# Nanobody substitutions at a helix and strand of a DUF503 protein

The site on this DUF503 domain-containing protein from Actinomycetota sets a charged helix beside an exposed strand. A binder must cover nonpolar surface there while compensating polar groups for the water they lose.

Target sequence: MSAGYVGILTVELHFPEAGSLKGKRKYVKSAKAQLQQRFGASVAEVDHHELWQRSRLTLSCVARDHRELLQLLDGAERYLAGQEFELAGVEREIVSLDDSL

Starting nanobody: QVQLVESGGGLVQAGGSLRLSCAASGFTISDYTMAWFRRAPGKEREFVAAISGFVDWEFYTDSVKGRFTISRDHAKNTVSLQMNSLRPEDTAVYYCAAIDRNRFSRNPEEYDYWGQGTRVTVSA

In silico complex, binder last:
């Protein structure tokens, strides 16, 4: 049976211009909201909560087929790469749900 | 056996151009994120450019944006770096590197495969 695909991005973000934890949290809050609005992503900050110039986010998207999922993940990655902060690293994972169910 | 072999380095005057090439054998470049790093004398390796995933998304360090272009040729199994408007600060040994296609990193320690490098010298 076909149950769709789940895509996961874990991203490393660097904020060389942040001068405070509050300044970083503003960038992270905005990025989370945009990822949710533009791509329907579920997003969490998963590491570096107390560092002024770094954050790790994990986000997930679901799609009916593999190509549609890749378009969502690539869109999210392009959005992050175009921001004032640096997209320093990306790790993708794609899970087909067909054989898992 | 996996190998990455860079070529195209040399001596060029400031304002000139060079095209670097990286030939891959033992794997298919579409299964990898391919990147260029450089090491200037007395410095650490630094990220220059990458072409990520199987949709060819491109990343550049700020100092080379608009001057350098990364590309890949699947038929030849090569990655290229077109370097225009070269500056003396671009003088370095340039390395081709590869990591799994599901990853991208600006940190050289994350890369699994490396070439031996090609020297680029830009004279004033």
């Amino acid at each position: 049976m076909s149950a769709g695909y789940v895509g996961i991005l874990t991203v490393e973000l660097h904020f060389p211009e942040a001068g405070s934890l509050k300044g970083k949290r503003k960038y992270v809050k905005s990025a989370k909201a945009q990822l949710q609005q533009r791509f329907g992503a579920s997003v969490a900050e998963v590491d570096h909560h107390e560092l002024w110039q770094r954050s790790r986010l994990t986000l997930s998207c679901v799609a009916r087929d593999h190509r549609e999922l890749l378009q969502l993940l690539d869109g999210a990655e392009r959005y992050l790469a175009g921001q004032e902060f640096e997209l320093a690293g990306v790790e993708r994972e794609i899970v087909s749900l067909d054989d898992s169910l | 056996q996996v190998q990455l072999v860079e070529s195209g380095g040399g001596l060029v005057q400031a304002g000139g151009s060079l095209r670097l090439s990286c030939a891959a054998s033992g794997f298919t470049i579409s299964d990898y994120t391919m990147a260029w790093f450089r090491r200037a004398p007395g410095k650490e390796r630094e990220f220059v450019a990458a072409i990520s995933g199987f949709v060819d998304w491109e990343f550049y360090t700020d100092s080379v944006k608009g001057r350098f272009t990364i590309s890949r040729d699947h038929a030849k199994n090569t990655v290229s770096l077109q370097m225009n408007s070269l500056r003396p600060e671009d003088t370095a040994v340039y390395y081709c590197a590869a990591i799994d296609r599901n990853r991208f990193s600006r940190n050289p320690e994350e890369y699994d495969y490396w070439g031996q490098g090609t020297r680029v010298t830009v004279s004033a």

All structures, and the effects of all substitutions, were computed rather than measured. Numbering is sequential along each chain and follows no antibody scheme. Each variant was made from, and compared with, the best design so far, termed the working design.

## 1. W57Y/N102L

Binder W57, in CDR2, lay against target R78 and A81, while N102, in CDR3, touched target R92 and shared a backbone hydrogen bond with it. The predicted effect of the pair was a looser hold. No reliable pose emerged to show which substitution was responsible.

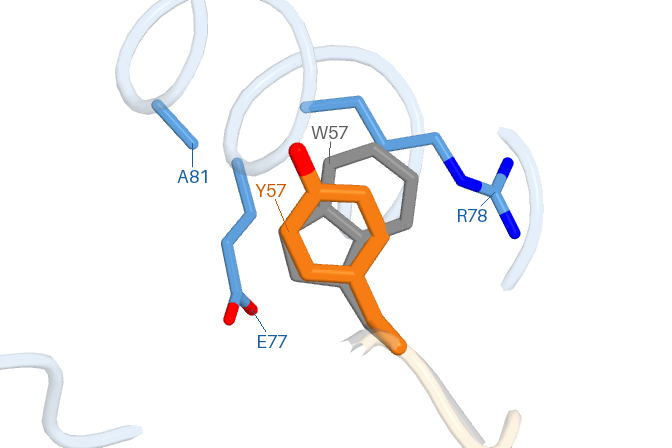
W57Y near target E77, R78 and A81, with the old side chain gray, the new one orange and target residues blue. Here and below, any dashes link polar atoms that lie close in one sampled model; the description keeps to bonds found in a majority of the models.

## 2. F54S/W57Y

In CDR2, F54 contacted target L70, and W57 covered target R78 and A81. Following these substitutions, the target was predicted to be bound better, and the variant became the working design. S54 now touched target R92, while Y57 kept the helix contacts. The new serine contact may have helped, although neither substitution was tested alone.

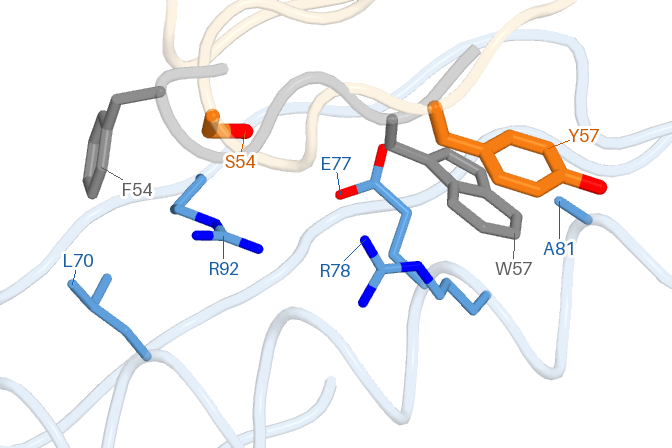
F54S/W57Y with target L70, E77, R78, A81 and R92.

## 3. S54N/N102E

Binder S54 and N102 both rested against target R92. Once altered, the binder was modelled as binding far more loosely. Glutamate might seem a natural partner for arginine, but no dependable pose supported that pairing.

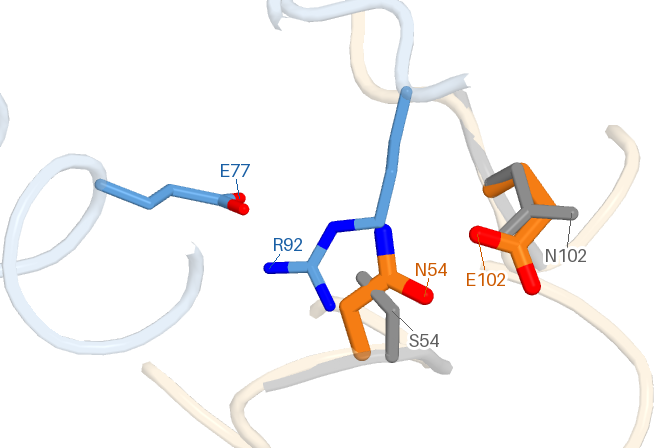
S54N/N102E with target E77 and R92.

## 4. N102H/F104M

Binder N102 and F104 formed backbone hydrogen bonds with target R92 and V90, respectively, and F104 lay along A88, G89 and V90. The variant was expected to bind much less tightly than the working design. Its placement was uncertain, so disturbed strand pairing was only a possible cause.

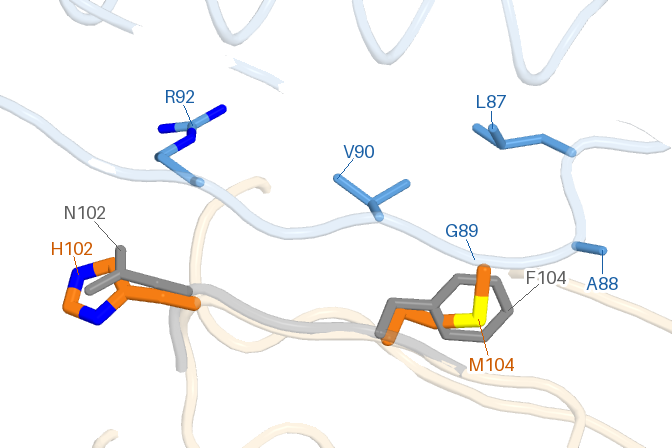
N102H/F104M beside target L87 to V90 and R92.

## 5. Y57N/R106Y

Binder Y57 covered target R78 and A81. R106, in CDR3, formed a salt bridge with target E86 and hydrogen bonds to the L87 and A88 backbone. Swapping in the pair left a much weaker predicted binder, without a trustworthy pose. Losing an aromatic face on the helix, a positive charge beside E86, or both could account for this.

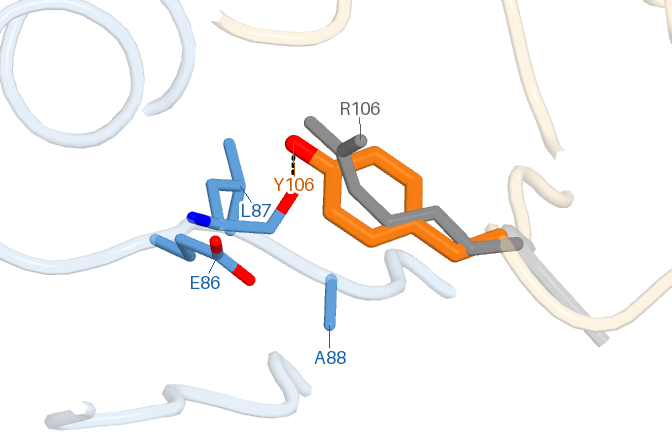
R106Y with target E86, L87 and A88.

## 6. R103Q

Binder R103, in CDR3, leaned on target E91. With glutamine there, the computed result was a loss of binding. Q103 still touched E91, and binder F59 gained contact with target A81. Arginine's charge may have suited the acidic neighbor even without a salt bridge.

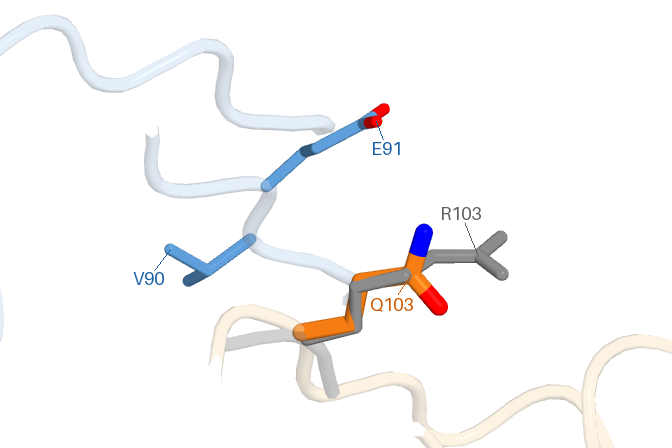
R103Q with target V90 and E91.

## 7. F59Y

Binder F59, in CDR2, sat against target L87. The predicted effect of tyrosine was a far tighter hold, and the substitution was carried forward. Y59 retained L87 and added a hydrogen bond to target E77. The added hydroxyl probably explained the gain, letting one residue engage both strand and helix.

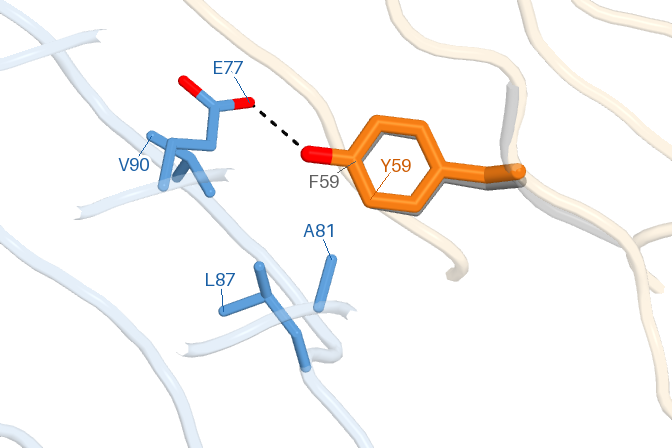
F59Y with target E77, A81, L87 and V90.

## 8. S52D/N102Y

Binder S52, in CDR2, grazed target E77, and N102 paired with the target backbone at R92. Following the substitutions, the target was predicted to be bound far worse. No pose was reliable, but aspartate may have repelled E77, or tyrosine may have fitted poorly beside R92.

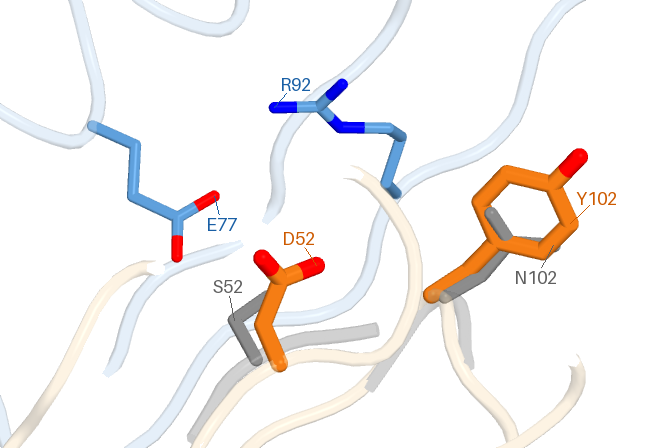
S52D/N102Y laid onto the earlier design's pose, near target E77 and R92.

## 9. V55S/Y57W

In CDR2, V55 contacted target D74, E77 and R78, and Y57 contacted R78 and A81. Once both were replaced, the binder was modelled as binding more tightly, and this became the working design. S55 hydrogen-bonded to E77 and, through its own backbone, to R78. The restored W57 touched the same residues as tyrosine. Serine plausibly suited this charged patch better than valine, although the larger ring may also have contributed.

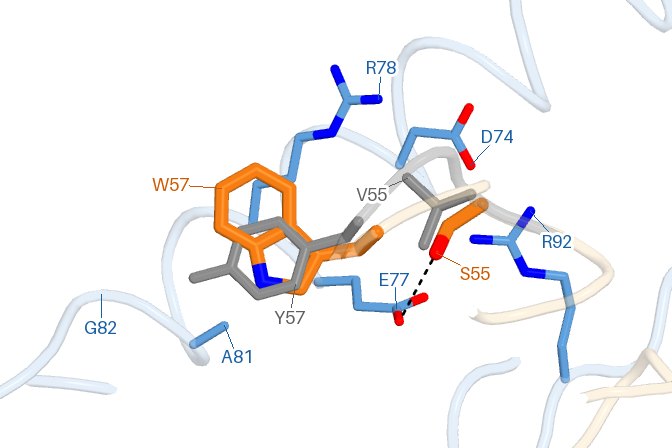
V55S/Y57W with target D74, E77, R78, A81, G82 and R92.

## 10. S52R/S105I

Binder S52 made marginal contact with target E77, as did S105, in CDR3, with target A88 and G89. The variant was expected to bind far less tightly. R52 formed a salt bridge with E77 but approached the like-charged target R92, while I105 remained peripheral. Binder S54 lost its R92 contact and S55 both hydrogen bonds, costs that likely outweighed the bridge.

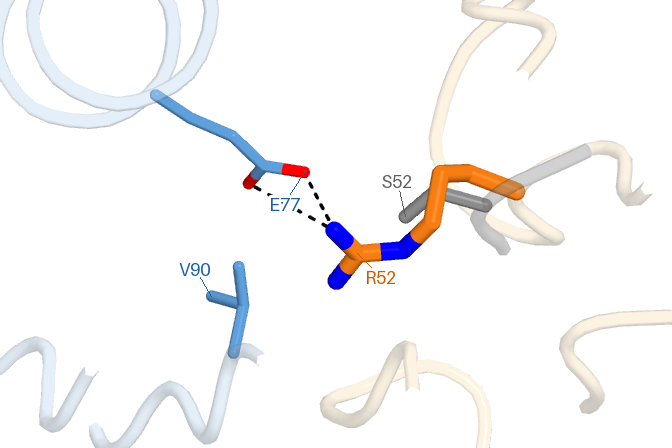
S52R with target E77 and V90.

## 11. N102D/R103P

Binder N102 paired with target R92, and R103 touched target E91. Swapping in aspartate and proline gave a much weaker predicted binder that could not be placed with confidence. Proline restricts the backbone and may have distorted the loop, but its effect was not separated from that of aspartate.

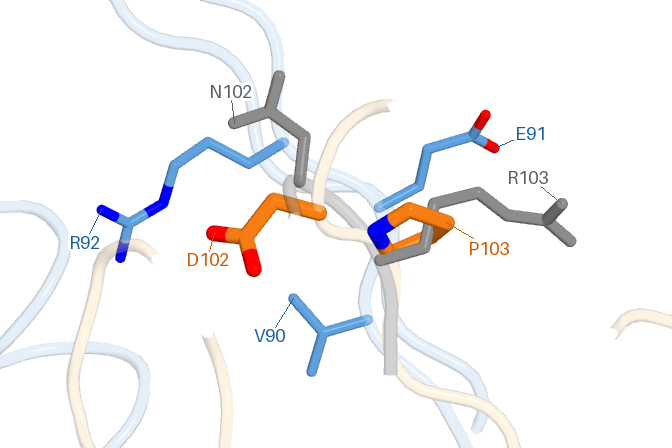
N102D/R103P with target V90, E91 and R92.

## 12. R103K/S105V

Binder R103 lay against target E91, while S105 skimmed target A88 and G89. The computed result of taking on both substitutions was reduced binding. The contacts persisted and did not explain the decline, which occurred despite the conserved positive charge.

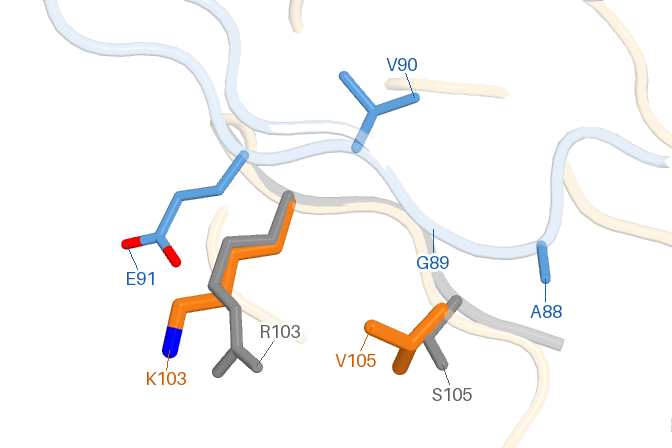
R103K/S105V along target A88 to E91.

## 13. S52R

Binder S52 only brushed target E77. The predicted effect of arginine alone was a looser hold. R52 again bridged to E77 close to target R92, and the same S54 and S55 interactions disappeared. Arginine was thus sufficient for that disruption, and the larger loss in variant 10 suggested a further cost from S105I.

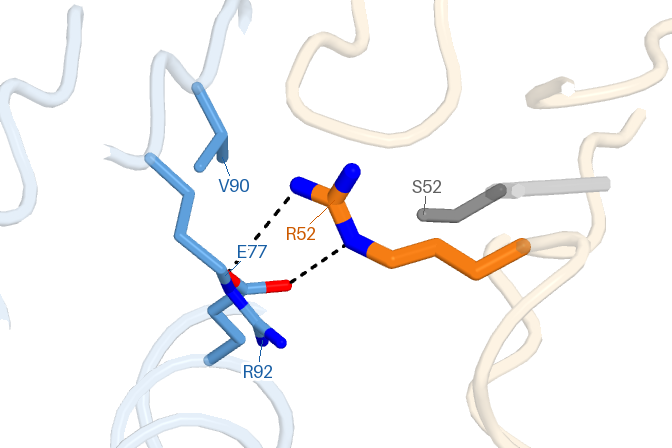
S52R with target E77, V90 and R92.

## 14. F104W/S105V

Binder F104 covered target G89 and V90, and S105 lightly touched A88 and G89. Following the substitutions, the target was predicted to be bound much worse. W104 kept the backbone bond to V90 but shifted its packing to target L87, A88 and G89, and binder R106 lost its bond to L87. The bulkier ring may have crowded R106, though valine could share the blame.

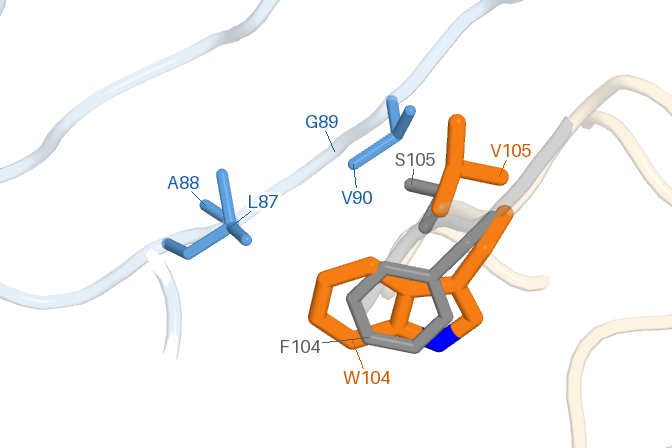
F104W/S105V along target L87 to V90.

## 15. S55N/Y59K

Binder S55 and Y59 both hydrogen-bonded to target E77, with Y59 also against target L87. Once they were exchanged, the binder was modelled as binding far more loosely. No credible pose resulted. Lysine's charge apparently could not make up for the lost hydroxyls and ring.

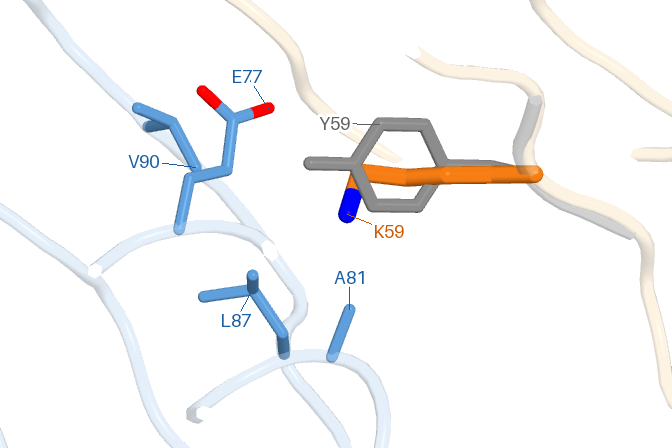
Y59K laid onto the earlier design's pose, near target E77, A81, L87 and V90.

## 16. W57L

Binder W57 rested on target R78 and A81. The variant was expected to bind about as well as the working design, and was not carried forward. L57 contacted target E77 and R78, while binder S55 lost its backbone bond to R78. Nonpolar bulk seemed sufficient here without an aromatic ring.

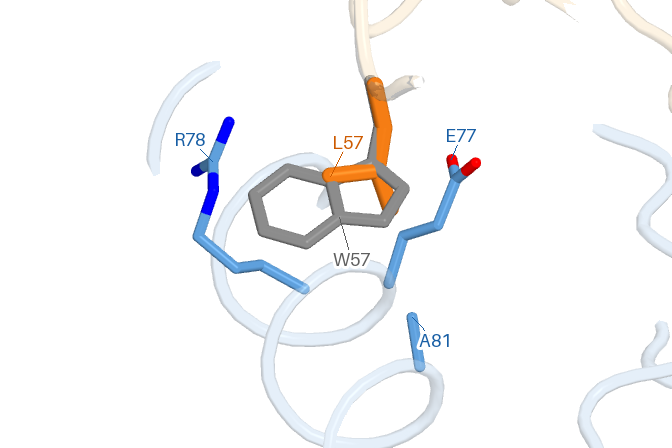
W57L with target E77, R78 and A81.

## 17. S55K/Y59H

Binder S55 bonded to target E77 and R78, and Y59 spanned E77 and L87. Swapping in lysine and histidine left a far weaker predicted binder of uncertain pose. As in variant 15, removing both hydroxyl partners of E77 was a plausible cause.

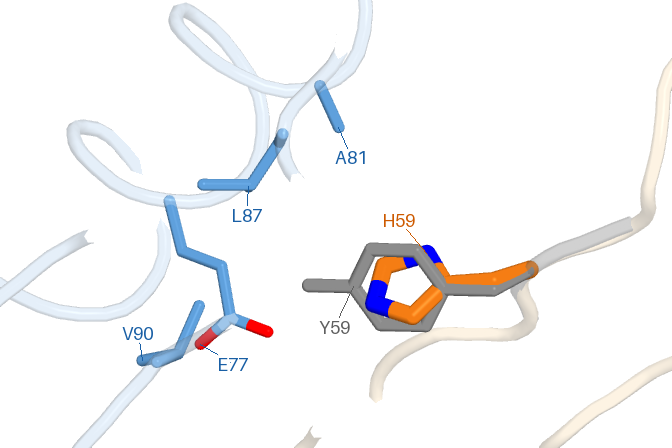
Y59H laid onto the earlier design's pose, near target E77, A81, L87 and V90.

## The final design and the target's preferences

Variant 9 was the best overall. It differed from the start by F54S/V55S/F59Y and was predicted to bind far better.

Final sequence: QVQLVESGGGLVQAGGSLRLSCAASGFTISDYTMAWFRRAPGKEREFVAAISGSSDWEYYTDSVKGRFTISRDHAKNTVSLQMNSLRPEDTAVYYCAAIDRNRFSRNPEEYDYWGQGTRVTVSA

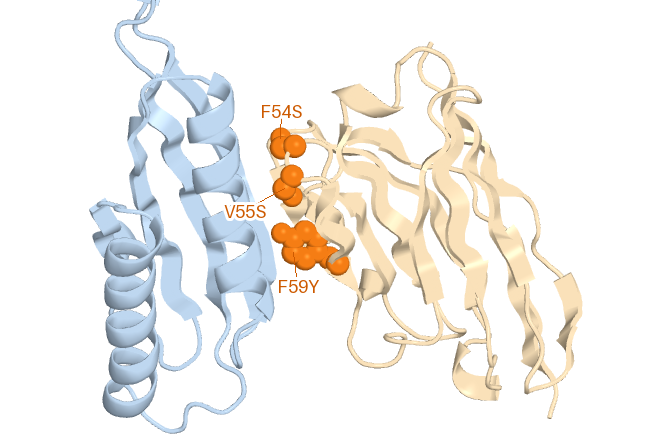
The final complex, with the target pale blue, the binder pale orange and side chains that differ from the start as orange spheres.

Along the target strand, the predictions favored keeping binder N102, F104 and R106, whose backbones paired with target R92, V90 and A88, and having arginines at 103 and 106 beside target E91 and E86. Every variant altering 102, 104 or 106 fared worse, although each carried a second substitution.

On the helix, they favored hydroxyl groups at binder 55 and 59 to engage target E77, with the clearest evidence for tyrosine at 59. Serine at 54 accompanied a gain, and position 57 accepted tryptophan or leucine. They disfavored arginine at 52, whose salt bridge came at the expense of existing hydrogen bonds, and, less certainly, aspartate at 52, proline at 103 and branched nonpolar residues at 105.